The starting design is a nanobody against a bacterial phosphotyrosine protein phosphatase I domain-containing protein. It sits across a target helix and the neighboring strand and loops, using all three CDRs and some framework. Both the structures and the effects on binding described here come from computation, with no experiment behind them.

Target: MKKILFVCSQNRLRSPTAEQVVASRPDLEVDSAGTNNEAENPLTSELVRWADVIVVMEKIHRRKVQQRFRSSLNGKRLNCLDIPDDYAFMVLALITPRHARLDRHLPIS

Starting nanobody: QVQLVESGGGLVQAEGSLRLSCLVSGDISNYIYMGWYRQAPGKQREFVARITDGGITAYADSVRGRFTISKDNSKKTLYLQMGSLQPEDTAVYYCRLRDYYHYWGQGTQVTVSS

Predicted structure:
Amino acid sequence: MKKILFVCSQNRLRSPTAEQVVASRPDLEVDSAGTNNEAENPLTSELVRWADVIVVMEKIHRRKVQQRFRSSLNGKRLNCLDIPDDYAFMVLALITPRHARLDRHLPIS
Amino acid sequence: QVQLVESGGGLVQAEGSLRLSCLVSGDISNYIYMGWYRQAPGKQREFVARITDGGITAYADSVRGRFTISKDNSKKTLYLQMGSLQPEDTAVYYCRLRDYYHYWGQGTQVTVSS
């Protein structure tokens, strides 16, 4: 069972929304985390090691994950959706599961 | 604002069965999923099962076919029916509710003896 971790800054909107889309896949484990220390579920080395695929929302999140967790990332896929912090665009891009952005980063899809 | 209280754990013989319950207090009108996780001594907490608000279920490979997750929204209760229990199922079992926040219960001990 592949383990998918969604990452944004606060874990309050973008990564929970992506988590909700994936939660309907019975073949995947899913969780989400935030890069900020005050995030709802702060990203840790344990979560990074747990994941098979890490999907970040923006390039800044990818840089933060690579910078802070380099030793835990060995052999893991680290993909970027590149979804801006625009609520209307984000909802459309995330809650439409057949959009090329999210589906391209999911296993066996 | 949301609180989760697990119950139904205990000591059981191998091949036995248990039913765990998780009573949710507070507002559950808008959640992503609820689920069960477990932590054995000296190990990291691991996924067991989840159920979405719409009733879609998923199971860890180690429990698929033996465990059944269900919910009763009118009673604000999440269930885990555990069958064909083995010693390696021994753990503290935690209930989780995922909305915009992460809510966890305090856990209930399940001990499976051989």

Numbering runs sequentially along each chain, without an antibody scheme, and residues belong to the nanobody unless marked as the target's.

In CDR1, Ile32 and Tyr33 lie against the target helix, where Tyr33 hydrogen-bonds to target Glu19. In CDR2, Arg50 binds the backbone at the helix's end, with Thr52, Ile56 and Ala58 making contact nearby. CDR3 pairs Arg96 with target Asp31 and Arg98 with target Glu19, while Tyr101 and His102 reach the target's loops. Each variant is compared with the parent sequence, meaning the best design up to that point.

Tyr59 to Trp, in CDR2, leaves predicted binding about the same. Either ring only grazes target Met1 and Pro26, so the extra aromatic surface seems to have little to cover. Tyr100 picks up contacts with target Arg12, Pro16 and Thr17 without a net benefit, and the parent stays.

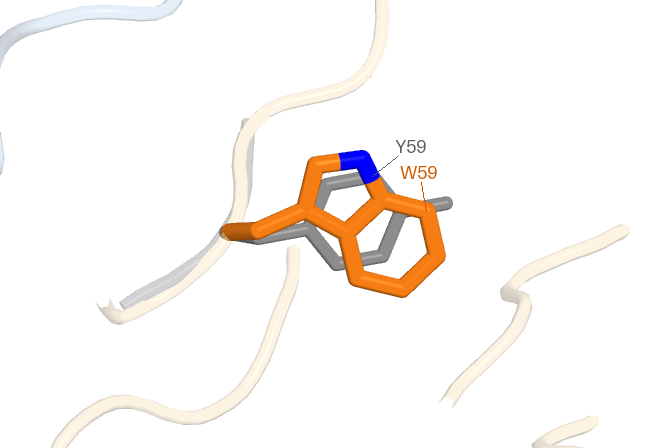
Tyr59 to Trp, with the old side chain gray and the new one orange; target residues, blue in these close-ups, are too distant to appear here. Each close-up shows one of several predicted models, with close polar atoms joined by dashes; the text counts only contacts that most of the models share.

Tyr33 to Asn with Tyr100 to Phe is far less likely to bind, by the model, which cannot settle on a placement. Tyr33 lay against target Glu19 and Ala23 and hydrogen-bonded to the glutamate, whereas Tyr100 only brushed the target. Asparagine's shorter reach is the likelier problem, though the pair cannot be separated.

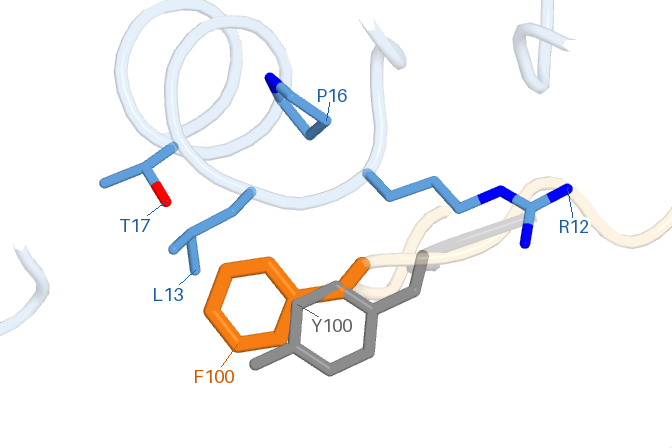
Tyr100 to Phe near target Arg12, Leu13, Pro16 and Thr17.

Ala58 to Glu plus Tyr101 to Asp is predicted to destabilize the complex greatly, leaving no reliable arrangement. Ala58 rested against target Pro26, and Tyr101 touched target Arg12 and Glu40, hydrogen-bonding to the arginine. Both new carboxylates could land near target acids, so repulsion at either site is plausible.

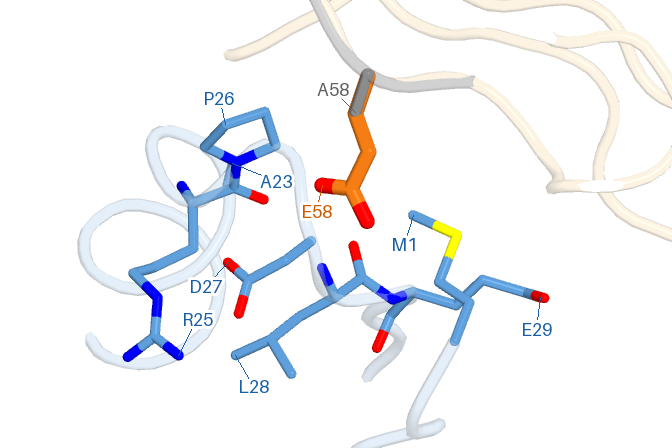
Ala58 to Glu, overlaid on the parent's pose, near target Met1, Pro26, Asp27 and Glu29.

With Arg96 to Met alone, the model finds binding much less likely and the orientation uncertain. Methionine keeps much of arginine's length but cannot form its salt bridge with target Asp31, which suggests that the charge pair helps hold the nanobody in place.

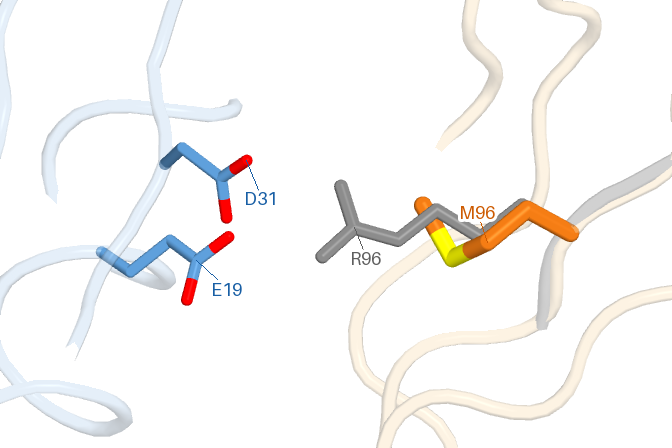
Arg96 to Met, overlaid on the parent's pose, beside target Glu19 and Asp31.

Combining Ala58 to Leu and Arg98 to Asn is also predicted to be strongly destabilizing, with no dependable binding geometry. Arg98 formed a salt bridge with target Glu19 and a hydrogen bond to target Ser32, a span that short, neutral asparagine is unlikely to cover. Leucine might also crowd target Pro26.

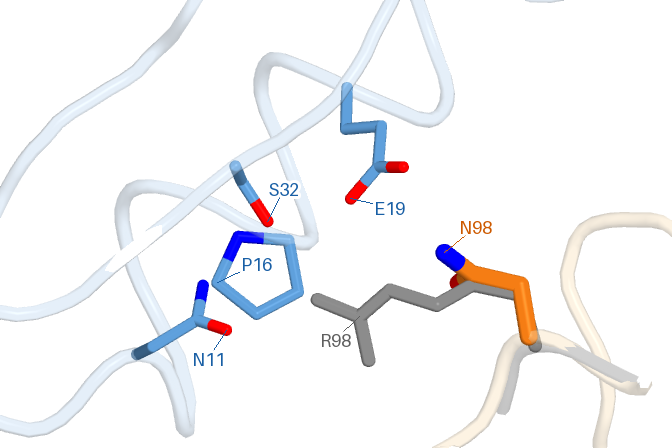
Arg98 to Asn, overlaid on the parent's pose, with target Asn11, Pro16, Glu19 and Ser32.

Tyr33 to Arg makes binding far less likely, by the model, and the nanobody has no well-defined position. A positive charge near target Glu19 might look attractive, but Arg98 already supplies one. The site seems to prefer tyrosine's combination of a hydroxyl for that glutamate and a rigid ring against target Ala23.

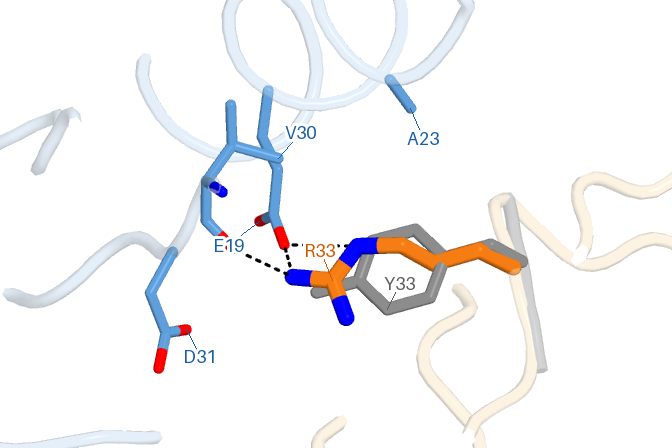
Tyr33 to Arg among target Glu19, Ala23, Val30 and Asp31.

Tyr59 to Met together with Asp99 to Ser is predicted to stabilize the complex. Met59 only skims target Met1, and neither residue at 99 holds a lasting contact, so direct interactions do not explain the gain. Tyr100 now rests on target Pro16, although it also did so in the Trp59 variant without benefit. Removing a negative charge near an acidic surface may help, but neither substitution is tested alone. Both enter the parent sequence.

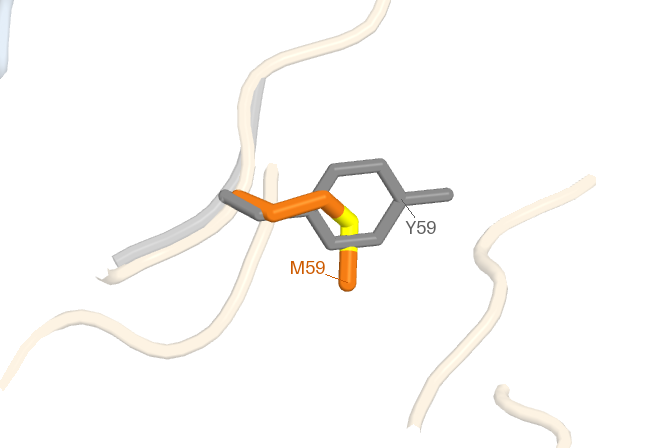
Tyr59 to Met, with no target residue near enough to show.

Arg98 to Leu and Tyr100 to Ser make the nanobody much less likely to bind, by the model, and its placement becomes unreliable. In this parent both original residues touch target Pro16, and Tyr100 hydrogen-bonds to target Thr17. Leucine cannot replace arginine's bonds to target Glu19 and Ser32, and serine offers little surface to the helix.

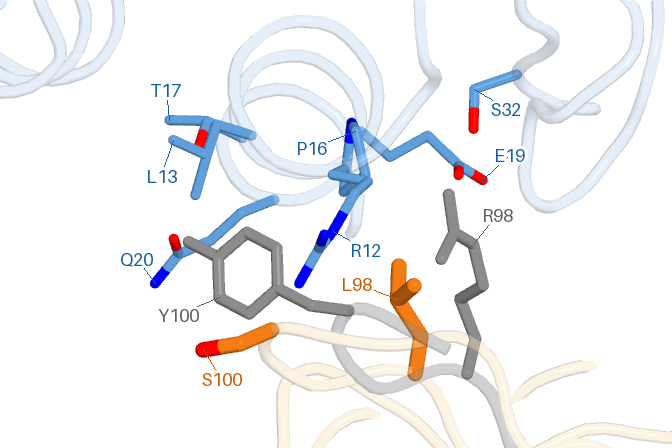
Arg98 to Leu and Tyr100 to Ser, facing target residues including Pro16, Thr17, Glu19 and Ser32.

For Ile56 to Leu with Arg98 to Met, the prediction is a large destabilization. Leu56 keeps the contact with target Ser24, but Met98 makes only glancing contact with target Glu19, Asp31 and Ser32. Tyr33 also leaves target Glu19 and Ala23 and bonds to the backbone of target Val30. A few new contacts elsewhere do not compensate, and the shift suggests that Arg98 helps keep Tyr33 seated.

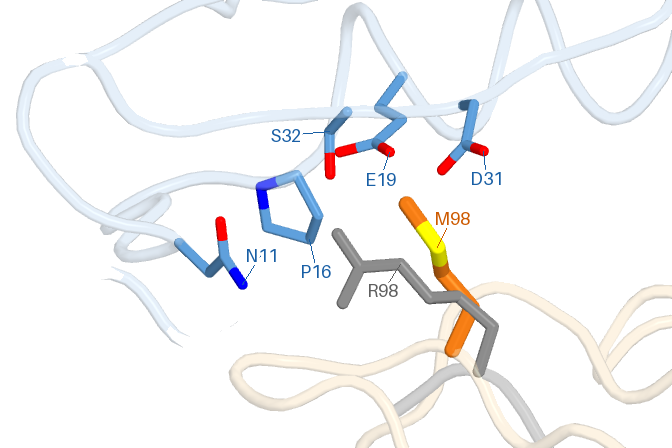
Arg98 to Met near target Pro16, Glu19, Asp31 and Ser32.

Arg98 to His, paired with His102 to Asn, sharply lowers the modelled likelihood of binding and yields no trustworthy complex. Histidine is shorter than arginine and mostly neutral, so it is a poor salt-bridge partner for target Glu19. The second substitution also puts at risk His102's hydrogen bond to target Asn11 and its contacts with target Glu40 and Asn41.

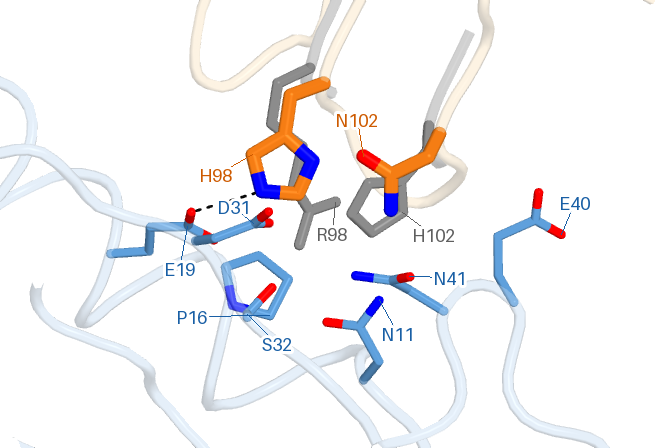
Arg98 to His and His102 to Asn, with target Asn11, Glu19, Ser32, Glu40 and Asn41.

Tyr100 to Trp is more likely to bind, by the model. Tyrosine touched target Pro16 and hydrogen-bonded to target Thr17, while tryptophan lies against both without that bond. Proline rings pair well with aromatic faces, and the broader indole probably covers this patch better. The gain comes even though Gln44 loses a hydrogen bond to target Glu46 and Arg98 loses contact with target Pro16. Trp100 is carried forward.

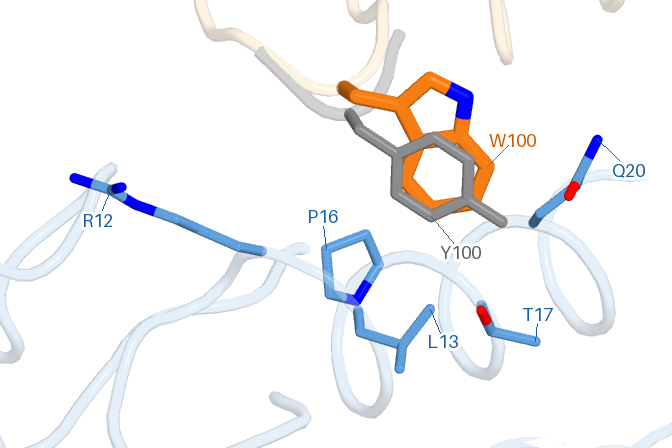
Tyr100 to Trp beside target Arg12, Leu13, Pro16, Thr17 and Gln20.

Trp100 to Arg with Tyr101 to Asn is predicted to destabilize the complex. Arg100 leaves target Pro16 and Thr17 and merely brushes target Glu40. Asn101 keeps tyrosine's contact with that glutamate and adds a hydrogen bond, so the missing indole is the more likely cause.

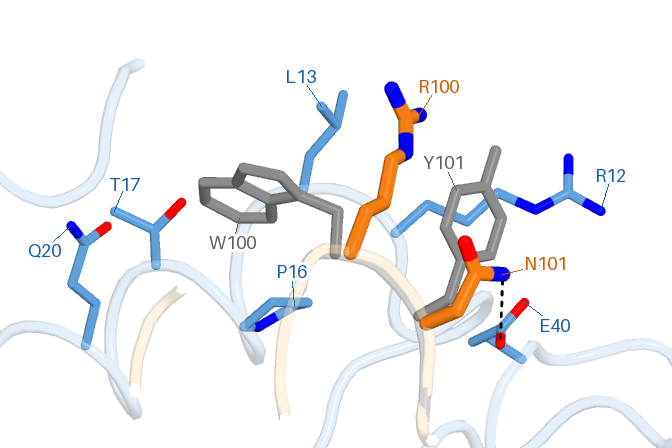
Trp100 to Arg and Tyr101 to Asn, near target Arg12, Pro16, Thr17 and Glu40.

Binding becomes far less likely, by the model, with Arg50 to Pro and Tyr101 to Phe, and no clear orientation emerges. Arg50 hydrogen-bonded to the backbone of target Ala23, Arg25 and Leu28. Carbonyls at the end of a helix are natural partners for arginine, whereas proline has no donor and may distort the nanobody's strand. Removing Tyr101's hydroxyl looks mild by comparison.

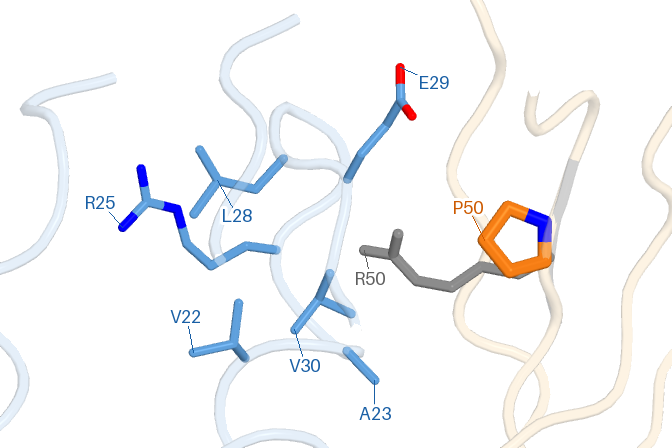
Arg50 to Pro, overlaid on the parent's pose, by target Ala23, Arg25 and Leu28.

Arg98 to Lys alongside Tyr101 to Trp brings a large predicted destabilization. Lys98 keeps the salt bridge with target Glu19 but drops the hydrogen bond to target Ser32, while Trp101 still touches target Glu40. Charge alone may be insufficient at 98, since arginine's branched tip can serve two partners more easily. The bulkier ring at 101 could share the blame.

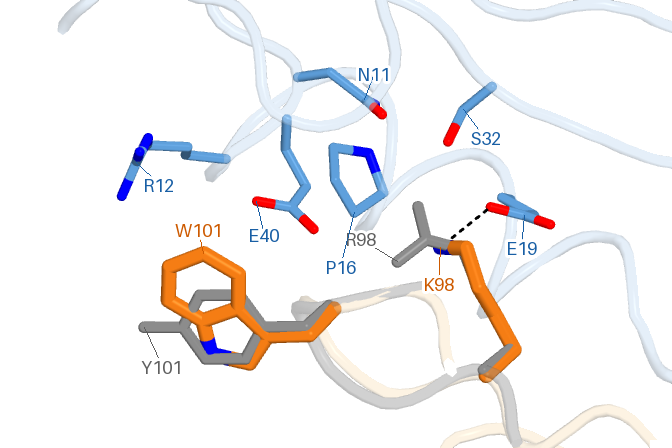
Arg98 to Lys and Tyr101 to Trp, with target Arg12, Glu19, Ser32 and Glu40.

The variant with Arg50 to Met and His102 to Asp is much less likely to bind, by the model, which cannot place it with any certainty. Methionine cannot donate arginine's hydrogen bonds to the target backbone, and aspartate puts a negative charge where histidine lay against target Glu40. Either could account for the result.

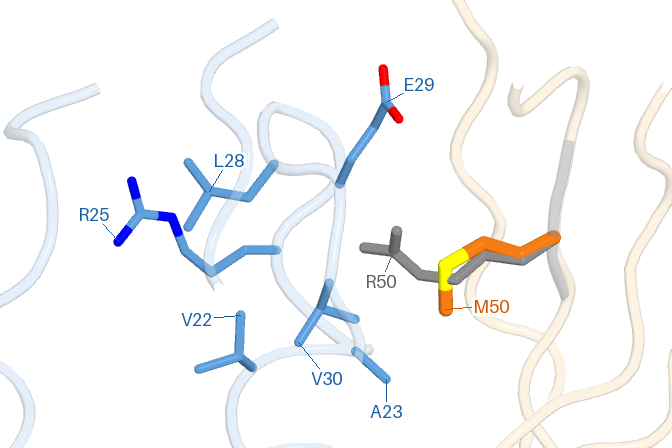
Arg50 to Met, overlaid on the parent's pose, near target Ala23, Arg25 and Leu28.

Arg50 to Gly plus Ala58 to Gln is predicted to destabilize the complex severely, again without a settled geometry. Glycine removes the side chain that gripped the end of the target helix, and glutamine adds polar bulk beside target Pro26. All three replacements at 50 lack arginine's donors, but each comes with a second substitution.

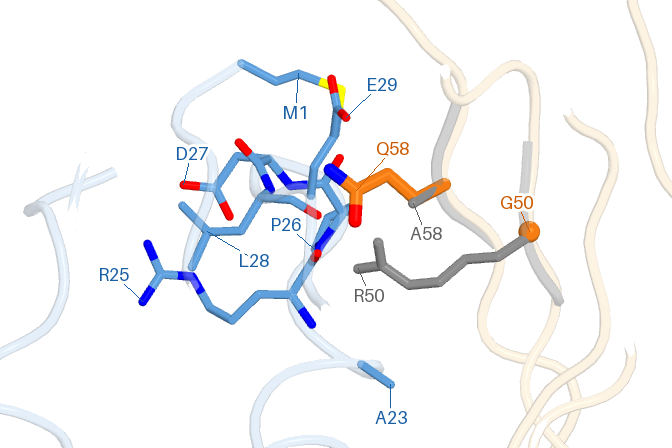
Arg50 to Gly and Ala58 to Gln, overlaid on the parent's pose, around target Ala23, Arg25, Pro26 and Leu28.

On its own, Trp100 to Leu lowers the modelled likelihood of binding. Leucine gives up target Pro16 and Thr17 and has only marginal contact with target Asn11, Arg12 and Glu40. Hydrophobicity is apparently not enough here, and a broad, flat ring seems to matter.

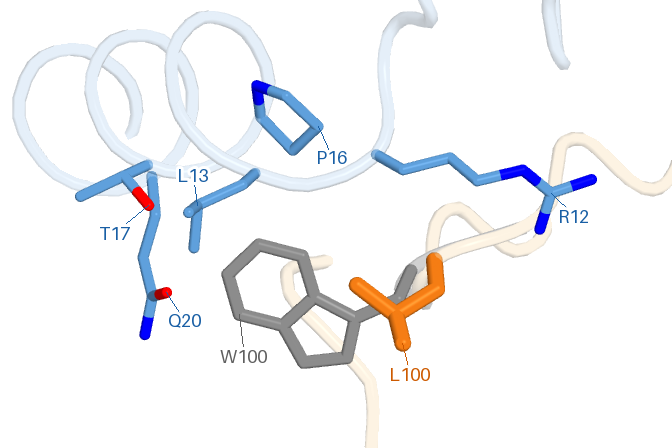
Trp100 to Leu near target Arg12, Leu13, Pro16 and Thr17.

Arg98 to Tyr is predicted to be strongly destabilizing. Tyrosine hydrogen-bonds to both target Glu19 and Ser32 and touches target Asp31, but the salt bridge is gone. As in the Met98 variant, Tyr33 loses its hold on target Glu19 and Ala23, and a new contact between Trp100 and target Arg12 does not make up for it. Reaching the same partners without the charge appears insufficient.

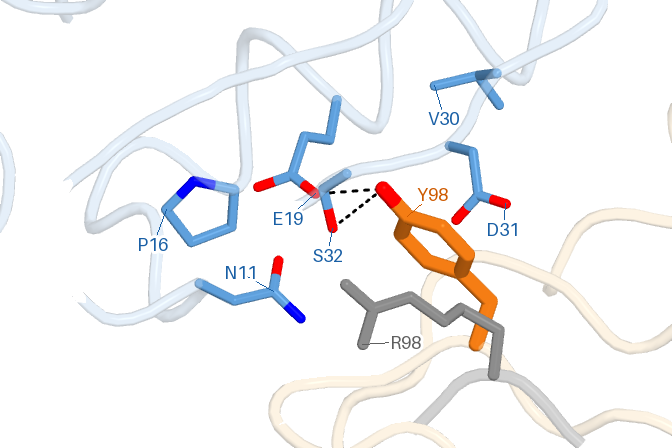
Arg98 to Tyr among target Glu19, Val30, Asp31 and Ser32.

Ile32 to Phe with Tyr101 to Gly makes the nanobody more likely to bind, by the model. Phe32 meets the same target residues as isoleucine, Pro16 and Gln20, with a larger surface. Gly101 nearly lets go of target Glu40, while Trp100 trades target Thr17 for target Arg12 and Leu13. The new ring may cover the helix better, or glycine may free CDR3 to reposition the indole, and this variant cannot tell the two apart. Both substitutions are kept.

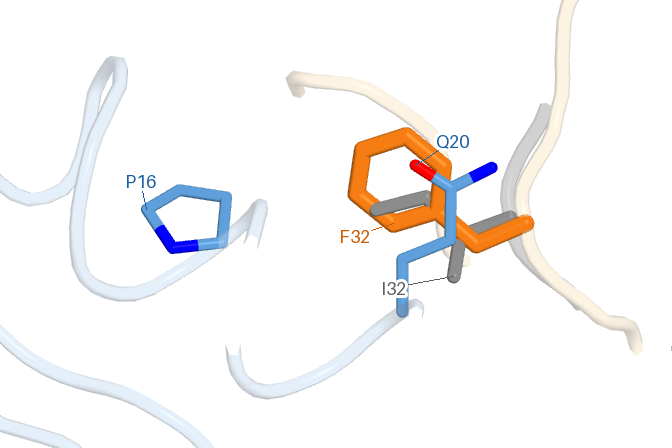
Ile32 to Phe against target Pro16 and Gln20.

That variant is the best overall, carrying Phe32, Met59, Ser99, Trp100 and Gly101. By the model it is far more likely to bind than the starting design, and its interface is predicted with confidence.

Final nanobody: QVQLVESGGGLVQAEGSLRLSCLVSGDISNYFYMGWYRQAPGKQREFVARITDGGITAMADSVRGRFTISKDNSKKTLYLQMGSLQPEDTAVYYCRLRSWGHYWGQGTQVTVSS

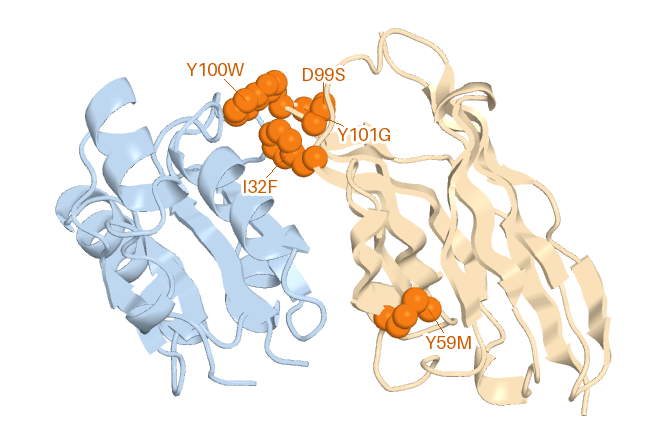
The final complex, with the target pale blue, the nanobody pale orange and the side chains that differ from the start as orange spheres.

For this target, the predictions favor a polar core with aromatic cover beside it. The core is Arg96 for target Asp31, Arg98 for target Glu19 and Ser32, and Tyr33 for target Glu19 and Ala23, each supported by a single substitution. Arg50 appears similarly important for the backbone at the helix's end, though that evidence comes from paired changes. Around target Pro16, the model prefers tryptophan at 100 to tyrosine or leucine, and accommodates phenylalanine at 32 together with glycine at 101.

Positions 59, 99 and 101 seem to need little direct contact. Ala58 and His102 are sensible to keep, although they were only changed alongside other residues. The predictions argue against neutralizing or shortening the interface arginines, removing the rings at 33 or 100 and, more tentatively, adding acidic side chains near the target's own acids.